The binder covers a patch near the amino terminus of its target, a nucleotidyltransferase family protein from Clostridium. There, a helix bearing both acidic and hydrophobic side chains lies beside a stretch of strand and loop. The binder is a nanobody, and its residues are numbered sequentially along the chain rather than by an antibody scheme.

Target sequence: MLKREDIMEILEELNFPKEHYWVLAGASLVMHGVKNETRDIDLGCSKFLFESLIKNGYKPIVLKNSSRVIRVNEGLEIFEEWNVDNVELINNLPVGSLESIRKHKIKLGREKDLRDIELIDSFLQQK

Starting nanobody: DVQLQASGGGSVQAGGSLRLSCVASQNLDSFLLMGWYRQVPGSQRERVALIAFGRTKYAGSVEGRFTISRDNAKNSIYLQMNNLKPEDSAVYYCRAKRNSNYWGQGTQVTVSS

Structure prediction before any mutation:
Amino acid sequence: MLKREDIMEILEELNFPKEHYWVLAGASLVMHGVKNETRDIDLGCSKFLFESLIKNGYKPIVLKNSSRVIRVNEGLEIFEEWNVDNVELINNLPVGSLESIRKHKIKLGREKDLRDIELIDSFLQQK
Amino acid sequence: DVQLQASGGGSVQAGGSLRLSCVASQNLDSFLLMGWYRQVPGSQRERVALIAFGRTKYAGSVEGRFTISRDNAKNSIYLQMNNLKPEDSAVYYCRAKRNSNYWGQGTQVTVSS
């Protein structure tokens, strides 16, 4: 399981241009302080960064909806143009805003997403 | 589960060379970060060299003298240490990171004047 410090170390060594990617899903909730740990790191990125990764030897996978993902391993996935409304800097790293992550989880509507929405809402009330 | 086996330490006079080896029980491409760290008794473990995402990084005190490398066919990473100094004396640990940190058992390097 990955804690905030682990996510920070991985992203710092990954050293992608910060204007071209953003942390999503469970890792974003850890970075915001909503959760203590997550299993993996999901990133959204610009088309520019995605094409650069392909040029450097990463292999894309085409999903059913025609979007593309690079699976670096079982712990790191990078999604072409999984956009969010807002990106915040947390520890100088680009993270999808809690409101953006919440919005996406409402669309998904899975039981685990509803639980995450409750955690986000509780966290926001305490701020 | 991942195991790392470090070897290649020993005693050498200043100016000499050593090559450390670390064998992983799994393919090296399964790791996001790999590296060498060193520790003297009573001090914190310090990063010596890192290999990640096609790049290498070195501590300033070893840059130009040490080289990290990998051999995927042998599931191994190496640290070539040249022009050794007494200040390089330490236990050297290899590290591999996936969803957890994995550490080798350490190998002692002793450099005498």
């Amino acid at each position: 399981m990955l804690k905030r410090e682990d996510i920070m170390e991985i992203l710092e060594e990954l050293n992608f241009p910060k204007e071209h990617y953003w942390v999503l899903a469970g890792a974003s909730l850890v970075m915001h302080g909503v959760k203590n740990e997550t299993r993996d790191i999901d990133l959204g990125c610009s088309k520019f960064l995605f094409e650069s990764l392909i040029k450097n030897g990463y292999k894309p996978i085409v999903l059913k909806n025609s979007s593309r993902v690079i699976r670096v391993n079982e712990g790191l996935e990078i999604f072409e143009e999984w956009n969010v409304d807002n990106v915040e800097l947390i520890n100088n790293l680009p993270v999808g805003s809690l409101e953006s992550i919440r919005k996406h989880k409402i669309k998904l509507g899975r039981e685990k997403d509803l639980r995450d929405i409750e955690l986000i809402d509780s966290f926001l009330q305490q701020k | 589960d991942v195991q790392l086996q470090a070897s290649g330490g020993g005693s050498v006079q200043a100016g000499g060379s050593l090559r450390l080896s670390c064998v992983a029980s799994q393919n090296l491409d399964s790791f996001l970060l790999m590296g060498w760290y060193r520790q003297v008794p009573g001090s914190q473990r310090e990063r010596v060299a890192l290999i990640a995402f096609g790049r290498t990084k070195y501590a300033g005190s070893v840059e130009g003298r040490f080289t990290i490398s990998r051999d995927n066919a042998k599931n191994s990473i190496y640290l070539q240490m040249n022009n050794l100094k007494p200040e390089d004396s330490a236990v050297y640990y290899c590290r591999a990171k996936r969803n957890s940190n994995y550490w080798g058992q350490g190998t002692q390097v002793t450099v005498s004047s």

At the outset, the nanobody's Leu32 and Phe53 cover hydrophobic ground formed by the target's Ile10, Leu14, Val72 and Leu76. Its arginines and lysines form salt bridges with the target's Asp6, Glu9, Glu13 and Glu74.

All structures and binding outcomes here come from computer models, not measurements. Every swap is in the nanobody, and each mutant is built from and compared with the best design so far, the incumbent.

## Mutant 1: positions 32, 53 and 101

Phenylalanine in place of Leu32, leucine in place of Phe53 and serine in place of Asn101 are together predicted to enhance affinity. In CDR1, the first binding loop, Phe32 keeps the target's Ile10 and Leu76 and trades Asn73 for Leu2 and Gly75. In CDR2, Leu53 keeps the target's Leu14, Val72 and Leu76, exchanges Glu13 for Phe16, and gains a backbone hydrogen bond to Tyr58. In CDR3, Ser101 loses a faint contact with the target's Asp6.

The broader ring at 32 may cover the hydrophobic patch better, though no swap can be credited alone. All three carry forward in the new incumbent.

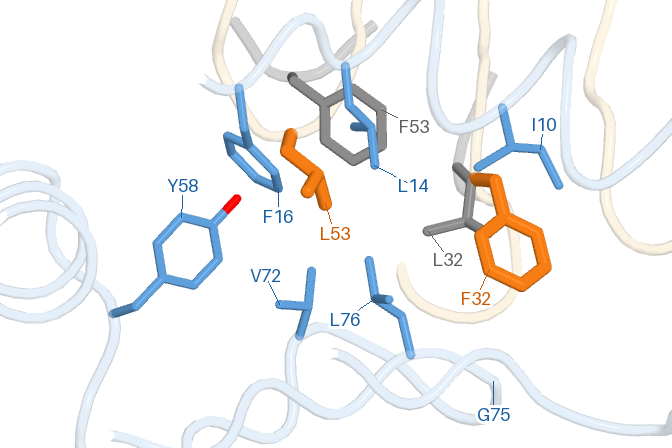
Phenylalanine in place of Leu32 and leucine in place of Phe53, with old side chains gray, new ones orange, and target residues including Ile10, Leu14 and Leu76 blue. The close-ups each come from a single predicted structure, whose polar contacts are dashed; the text counts only contacts that most of the models share.

## Mutant 2: positions 32 and 53

With leucine in place of Phe32 and phenylalanine in place of Leu53, there is reason to expect much weaker binding. These reversals leave only Ser101 from the previous mutant, suggesting that its gain came from the hydrophobic pair. No reliable bound arrangement emerges, although the nearly identical starting design had one, so the contacts cannot explain the size of the drop.

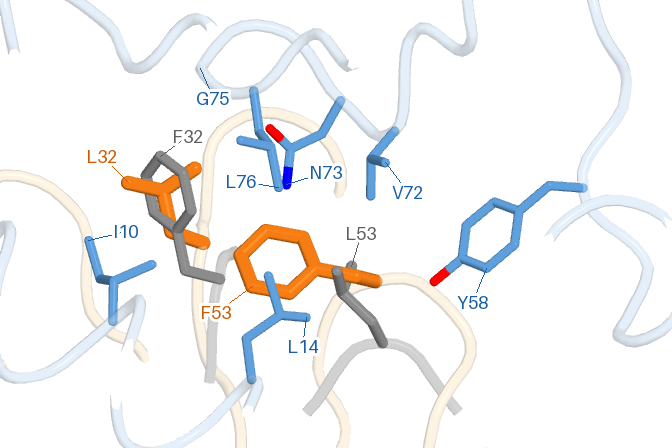
Leucine in place of Phe32 and phenylalanine in place of Leu53, near the target's Ile10, Leu14 and Leu76.

## Mutant 3: positions 29, 32 and 99

In the presence of asparagine in place of Asp29, methionine in place of Phe32 and alanine in place of Asn99, predicted binding is diminished. Met32 still meets the target's Ile10, Gly75 and Leu76 but loses Leu2, which Ala99 now touches along with Met1. Position 29 only grazes the target in either form. A flexible methionine may fill this space less well than a flat ring.

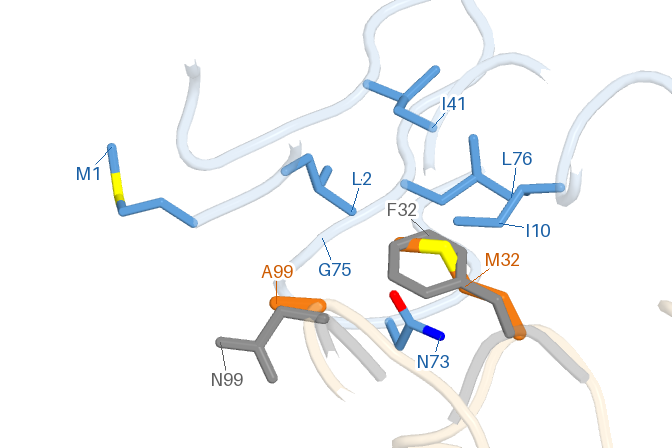
Methionine in place of Phe32 and alanine in place of Asn99, beside the target's Met1, Leu2 and Ile10.

## Mutant 4: positions 28, 32 and 97

Valine in place of Leu28, leucine in place of Phe32 and leucine in place of Lys97 would, on this prediction, make binding much weaker. Leu28 has no lasting target contact, but Lys97 lies against the target's Ile10 and forms salt bridges with Asp6 and Glu9. The mutant gives up that charge and the ring at 32 together, and its placement is too uncertain to separate their effects.

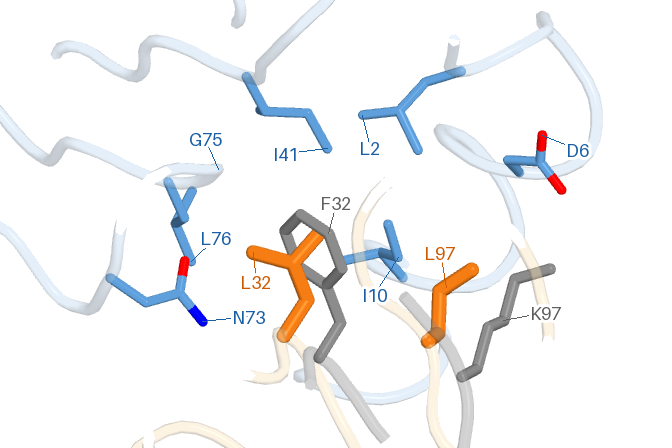
Leucine in place of both Phe32 and Lys97, near the target's Leu2, Asp6 and Ile10.

## Mutant 5: positions 29 and 33

Asparagine in place of Asp29 with tyrosine in place of Leu33 is predicted to reduce affinity sharply. Asp29 is peripheral, whereas Leu33 rests on the target's helix at Glu9, Ile10 and Glu13. A bulky tyrosine could crowd that spot, though the model offers no trustworthy complex to check.

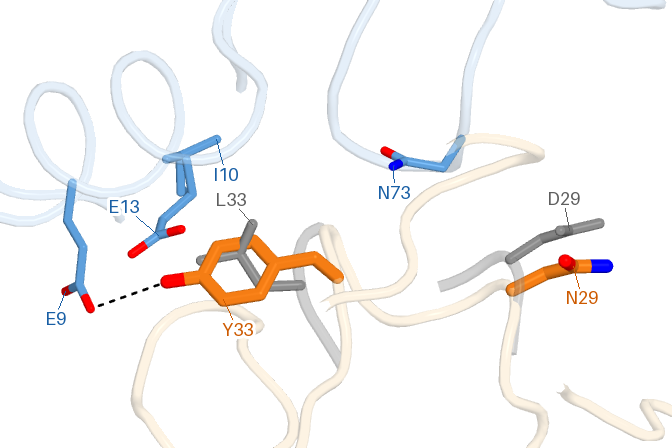
Tyrosine in place of Leu33 and asparagine in place of Asp29, with the target's Glu9, Ile10, Glu13 and Asn73.

## Mutant 6: positions 31 and 50

Given tyrosine in place of Phe31 and isoleucine in place of Leu50, weaker binding is expected. Phe31 hydrogen-bonds to the target's Asn73 through its backbone, which tyrosine could also do. Leu50 leans on the target's Glu13, where isoleucine's earlier branching might fit less well. The mutant cannot be placed with confidence, so the cause remains open.

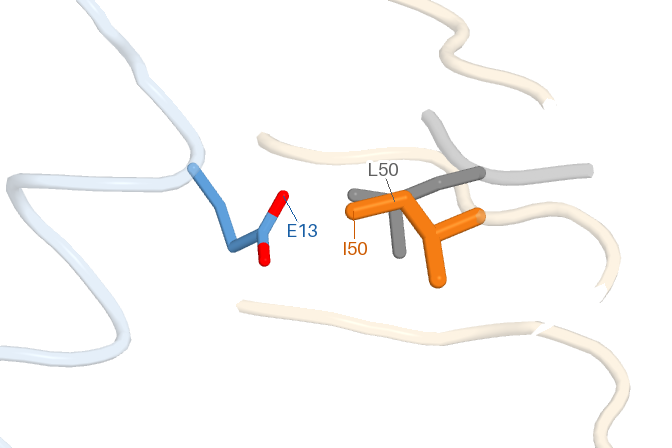
Isoleucine in place of Leu50, beside the target's Glu13.

## Mutant 7: positions 32 and 98

With valine in place of Phe32 and glutamate in place of Arg98, binding appears greatly diminished in the model, which finds no convincing complex. Valine is probably too short to span the target's Leu2, Ile10 and Leu76. Arg98 only brushes Leu2 and Ile10 on the target, but reversing its charge could create repulsion near such an acidic surface.

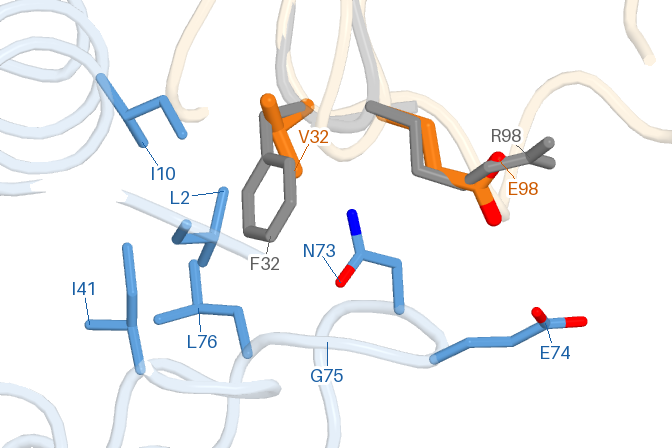
Valine in place of Phe32 and glutamate in place of Arg98, laid onto the incumbent's pose near the target's Ile10, Glu74 and Leu76.

## Mutant 8: positions 33 and 53

Isoleucine in place of Leu33 and valine in place of Leu53 would, by this prediction, weaken binding. Both remain hydrophobic, but shape matters too. Isoleucine shifts bulk toward the backbone beside the target's helix, and valine shortens the reach toward the target's Leu14, Val72 and Leu76. Either could loosen the fit, though the new contacts are unresolved.

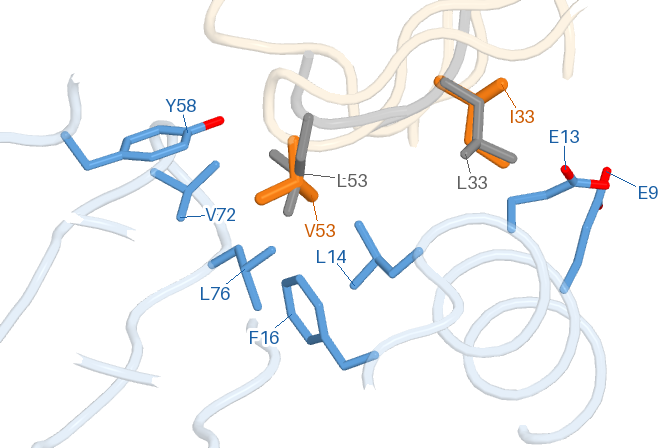
Isoleucine in place of Leu33 and valine in place of Leu53, near the target's Glu13, Leu14 and Val72.

## Mutant 9: positions 32, 53 and 99

Tyrosine in place of Phe32, phenylalanine in place of Leu53 and tryptophan in place of Asn99 are forecast to reduce affinity greatly. Tyrosine brings a hydroxyl to a largely nonpolar patch, where burial without a hydrogen-bond partner would be costly. The other swaps add bulk by the target's Leu14 and Met1. With no dependable structure, the loss cannot be pinned on any one.

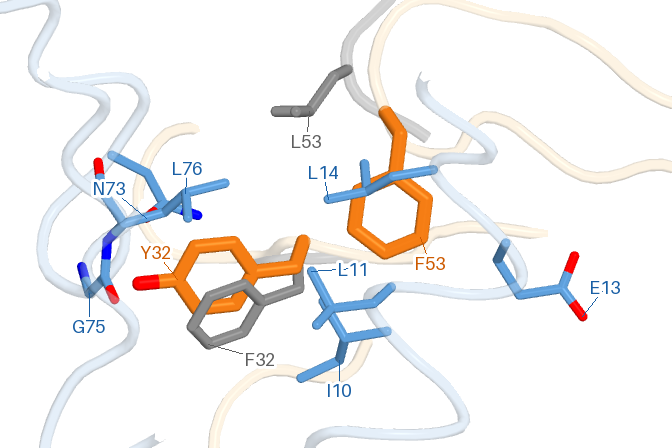
Tyrosine in place of Phe32 and phenylalanine in place of Leu53, laid onto the incumbent's pose by the target's Ile10, Leu14 and Leu76.

## Mutant 10: positions 30, 32 and 52

For asparagine in place of Ser30, leucine in place of Phe32 and glycine in place of Ala52, there is reason to expect far weaker binding. Ser30 merely skims the target's Asn73, while Ala52 sits against its Glu13 and Leu14. Glycine removes that methyl group and may loosen CDR2, on top of the lost ring at 32. How the mutant would dock is unclear.

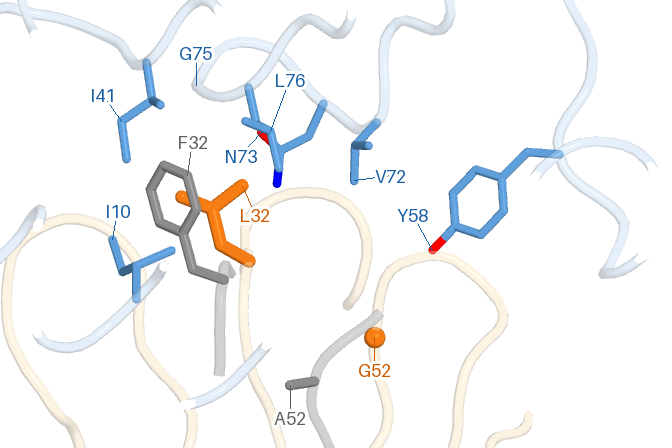
Leucine in place of Phe32 and glycine in place of Ala52, with the target's Ile10, Val72 and Leu76.

## Mutant 11: positions 30, 31 and 57

In the presence of valine in place of Ser30, leucine in place of Phe31 and arginine in place of Lys57, predicted binding is essentially unaffected. Val30 stays at the rim, and Leu31 keeps the backbone hydrogen bond to the target's Asn73. Arg57 preserves the salt bridge with the target's Glu13, lying against it instead of hydrogen-bonding to its backbone. Keeping the backbone bond at 31 and the charge at 57 seems sufficient, but the incumbent stays.

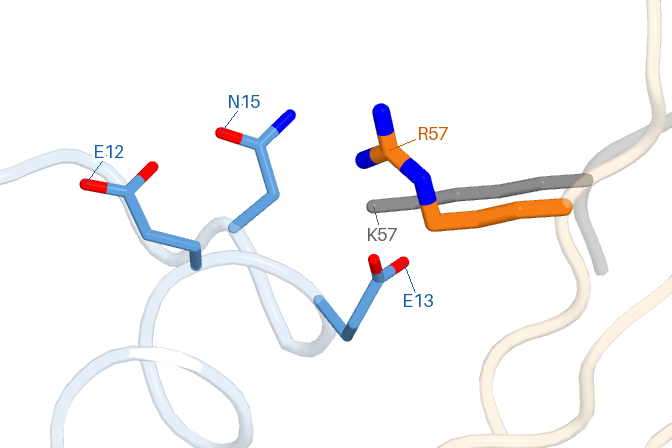
Arginine in place of Lys57, beside the target's Glu12, Glu13 and Asn15.

## Mutant 12: positions 50 and 53

Valine in place of Leu50 and glutamine in place of Leu53 would make binding much weaker, according to the prediction. Valine offers less surface to the target's Glu13, and glutamine brings a polar amide to its Leu14, Phe16, Val72 and Leu76. Stripping water from that amide is a plausible cost, although no credible complex confirms it.

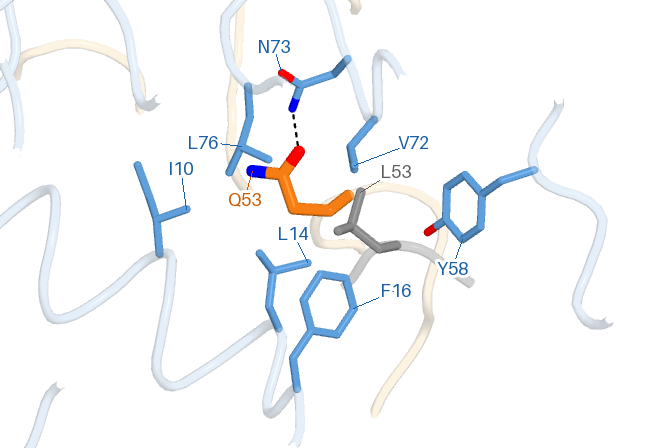
Glutamine in place of Leu53, among the target's Leu14, Phe16, Val72 and Leu76.

## Mutant 13: positions 30, 32 and 55

Leucine in place of both Ser30 and Phe32, with histidine in place of Arg55, is predicted to reduce affinity. Arg55 hydrogen-bonds to the target's backbone at Leu14 and Asn15, just past the helix, and the shorter histidine may not reach. The ring at 32 is also gone, and the binding geometry is too uncertain to divide the blame.

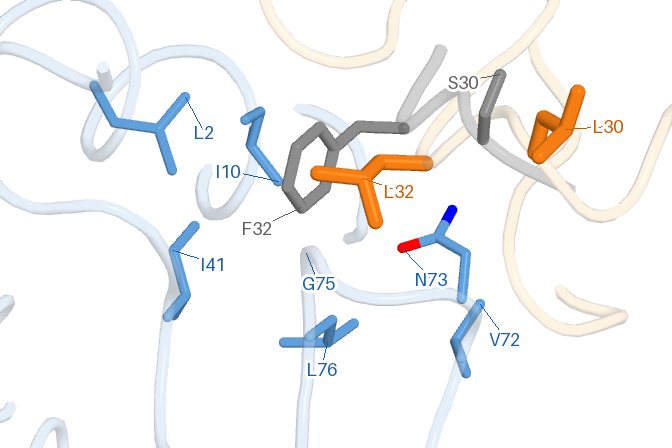
Leucine in place of both Ser30 and Phe32, near the target's Ile10, Asn73 and Leu76.

## Mutant 14: positions 30 and 53

With leucine in place of Ser30 and isoleucine in place of Leu53, binding is expected to be about the same. Leu30 gains contact with the target's Glu74. Ile53 keeps the target's Leu14 and Val72, loses Phe16 and Leu76, and rests against Tyr58 without the hydrogen bond. Position 53 seems to accept another hydrophobic side chain of equal size, unless Leu30 offsets a loss. Neither swap carries forward.

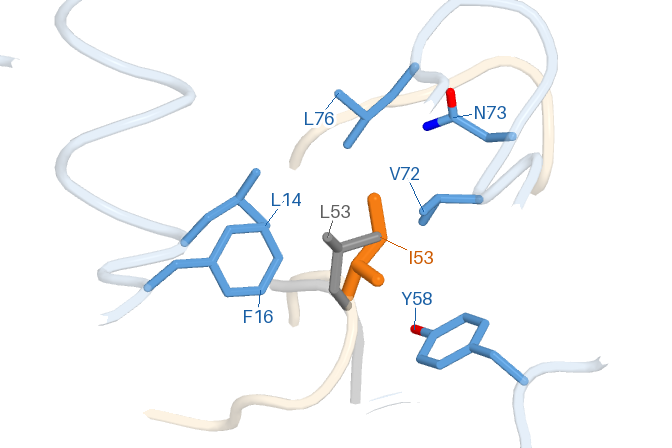
Isoleucine in place of Leu53, beside the target's Leu14, Tyr58 and Val72.

## Mutant 15: positions 55 and 98

When the nanobody carries valine in place of Arg55 and tryptophan in place of Arg98, modelled binding is greatly diminished. Valine's side chain cannot hydrogen-bond to the target's backbone at Leu14 and Asn15, and tryptophan adds bulk near the target's Leu2 and Ile10. Losing positive charge may also reduce attraction to the acidic surface. No well-defined complex emerges to distinguish these explanations.

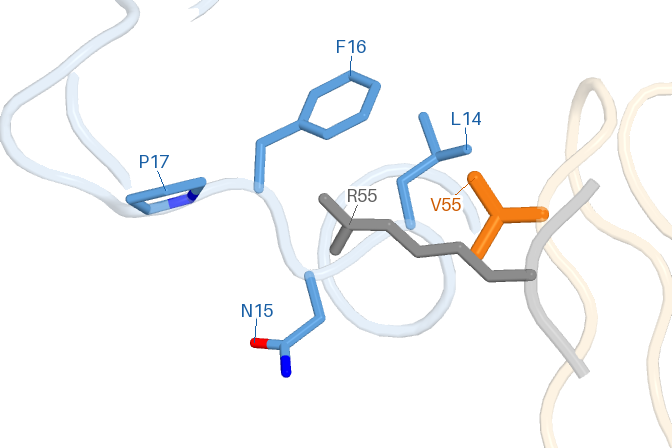
Valine in place of Arg55, near the target's Leu14, Asn15, Phe16 and Pro17.

## Mutant 16: positions 53 and 97

Phenylalanine in place of Leu53 and leucine in place of Lys97 would, on this prediction, make binding much stronger. Phe53 keeps the target's Leu14, Val72 and Leu76 and adds Ile10 and Glu13, giving up Phe16 and the bond to Tyr58. Leu97 surrenders the salt bridges with the target's Asp6 and Glu9 but stays on Ile10. The nanobody's Asn99 gains a backbone hydrogen bond with the target's Met1, and its Arg55 takes over from Lys57 in bonding to the backbone of the target's Glu13.

Phe32, Phe53 and Leu97 now all meet the target's Ile10, plausibly enclosing it in a hydrophobic cluster. Both swaps appeared earlier in losing mutants, but those lacked Phe32, so their value may depend on that neighbor. Their separate contributions are unknown, and both are kept.

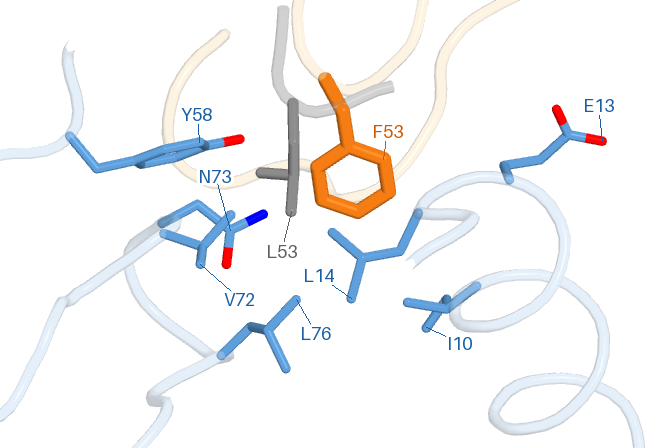
Phenylalanine in place of Leu53, among the target's Ile10, Glu13, Leu14, Val72 and Leu76.

## What the target wants

Mutant 16 is the best design overall, differing from the start by Phe32, Leu97 and Ser101. It is predicted to bind much more strongly than the starting nanobody, with moderate confidence in the modelled interface.

Final nanobody: DVQLQASGGGSVQAGGSLRLSCVASQNLDSFFLMGWYRQVPGSQRERVALIAFGRTKYAGSVEGRFTISRDNAKNSIYLQMNNLKPEDSAVYYCRALRNSSYWGQGTQVTVSS

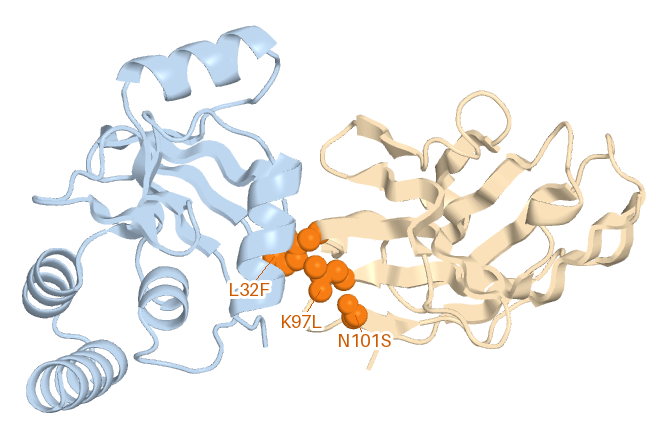
The final complex, with the target pale blue, the nanobody pale orange and side chains that differ from the start as orange spheres.

The predictions favor a hydrophobic center built around the target's Ile10, Leu14, Val72 and Leu76. On the nanobody, that means phenylalanine at 32 and a sizeable nonpolar side chain at 53, with the best result pairing Phe53 with Leu97. Leucines at 33 and 50 rest against the target's helix.

Around that center, the models favor positive charge: the nanobody's Arg47 and Lys57 pair with the target's Glu13, Arg95 pairs with its Glu9, and Arg55 reaches its backbone. The salt bridges from position 97 look dispensable, and position 30 appears tolerant.

The predictions argue against smaller or hydroxyl-bearing replacements for Phe32, short or polar side chains at 53, reshaping the leucines at 33 and 50, and removing Arg55 or Arg98. Because every mutant combines swaps, these cautions are inferences about individual positions, best supported at 32, where every mutant that gives up phenylalanine is predicted to bind more weakly.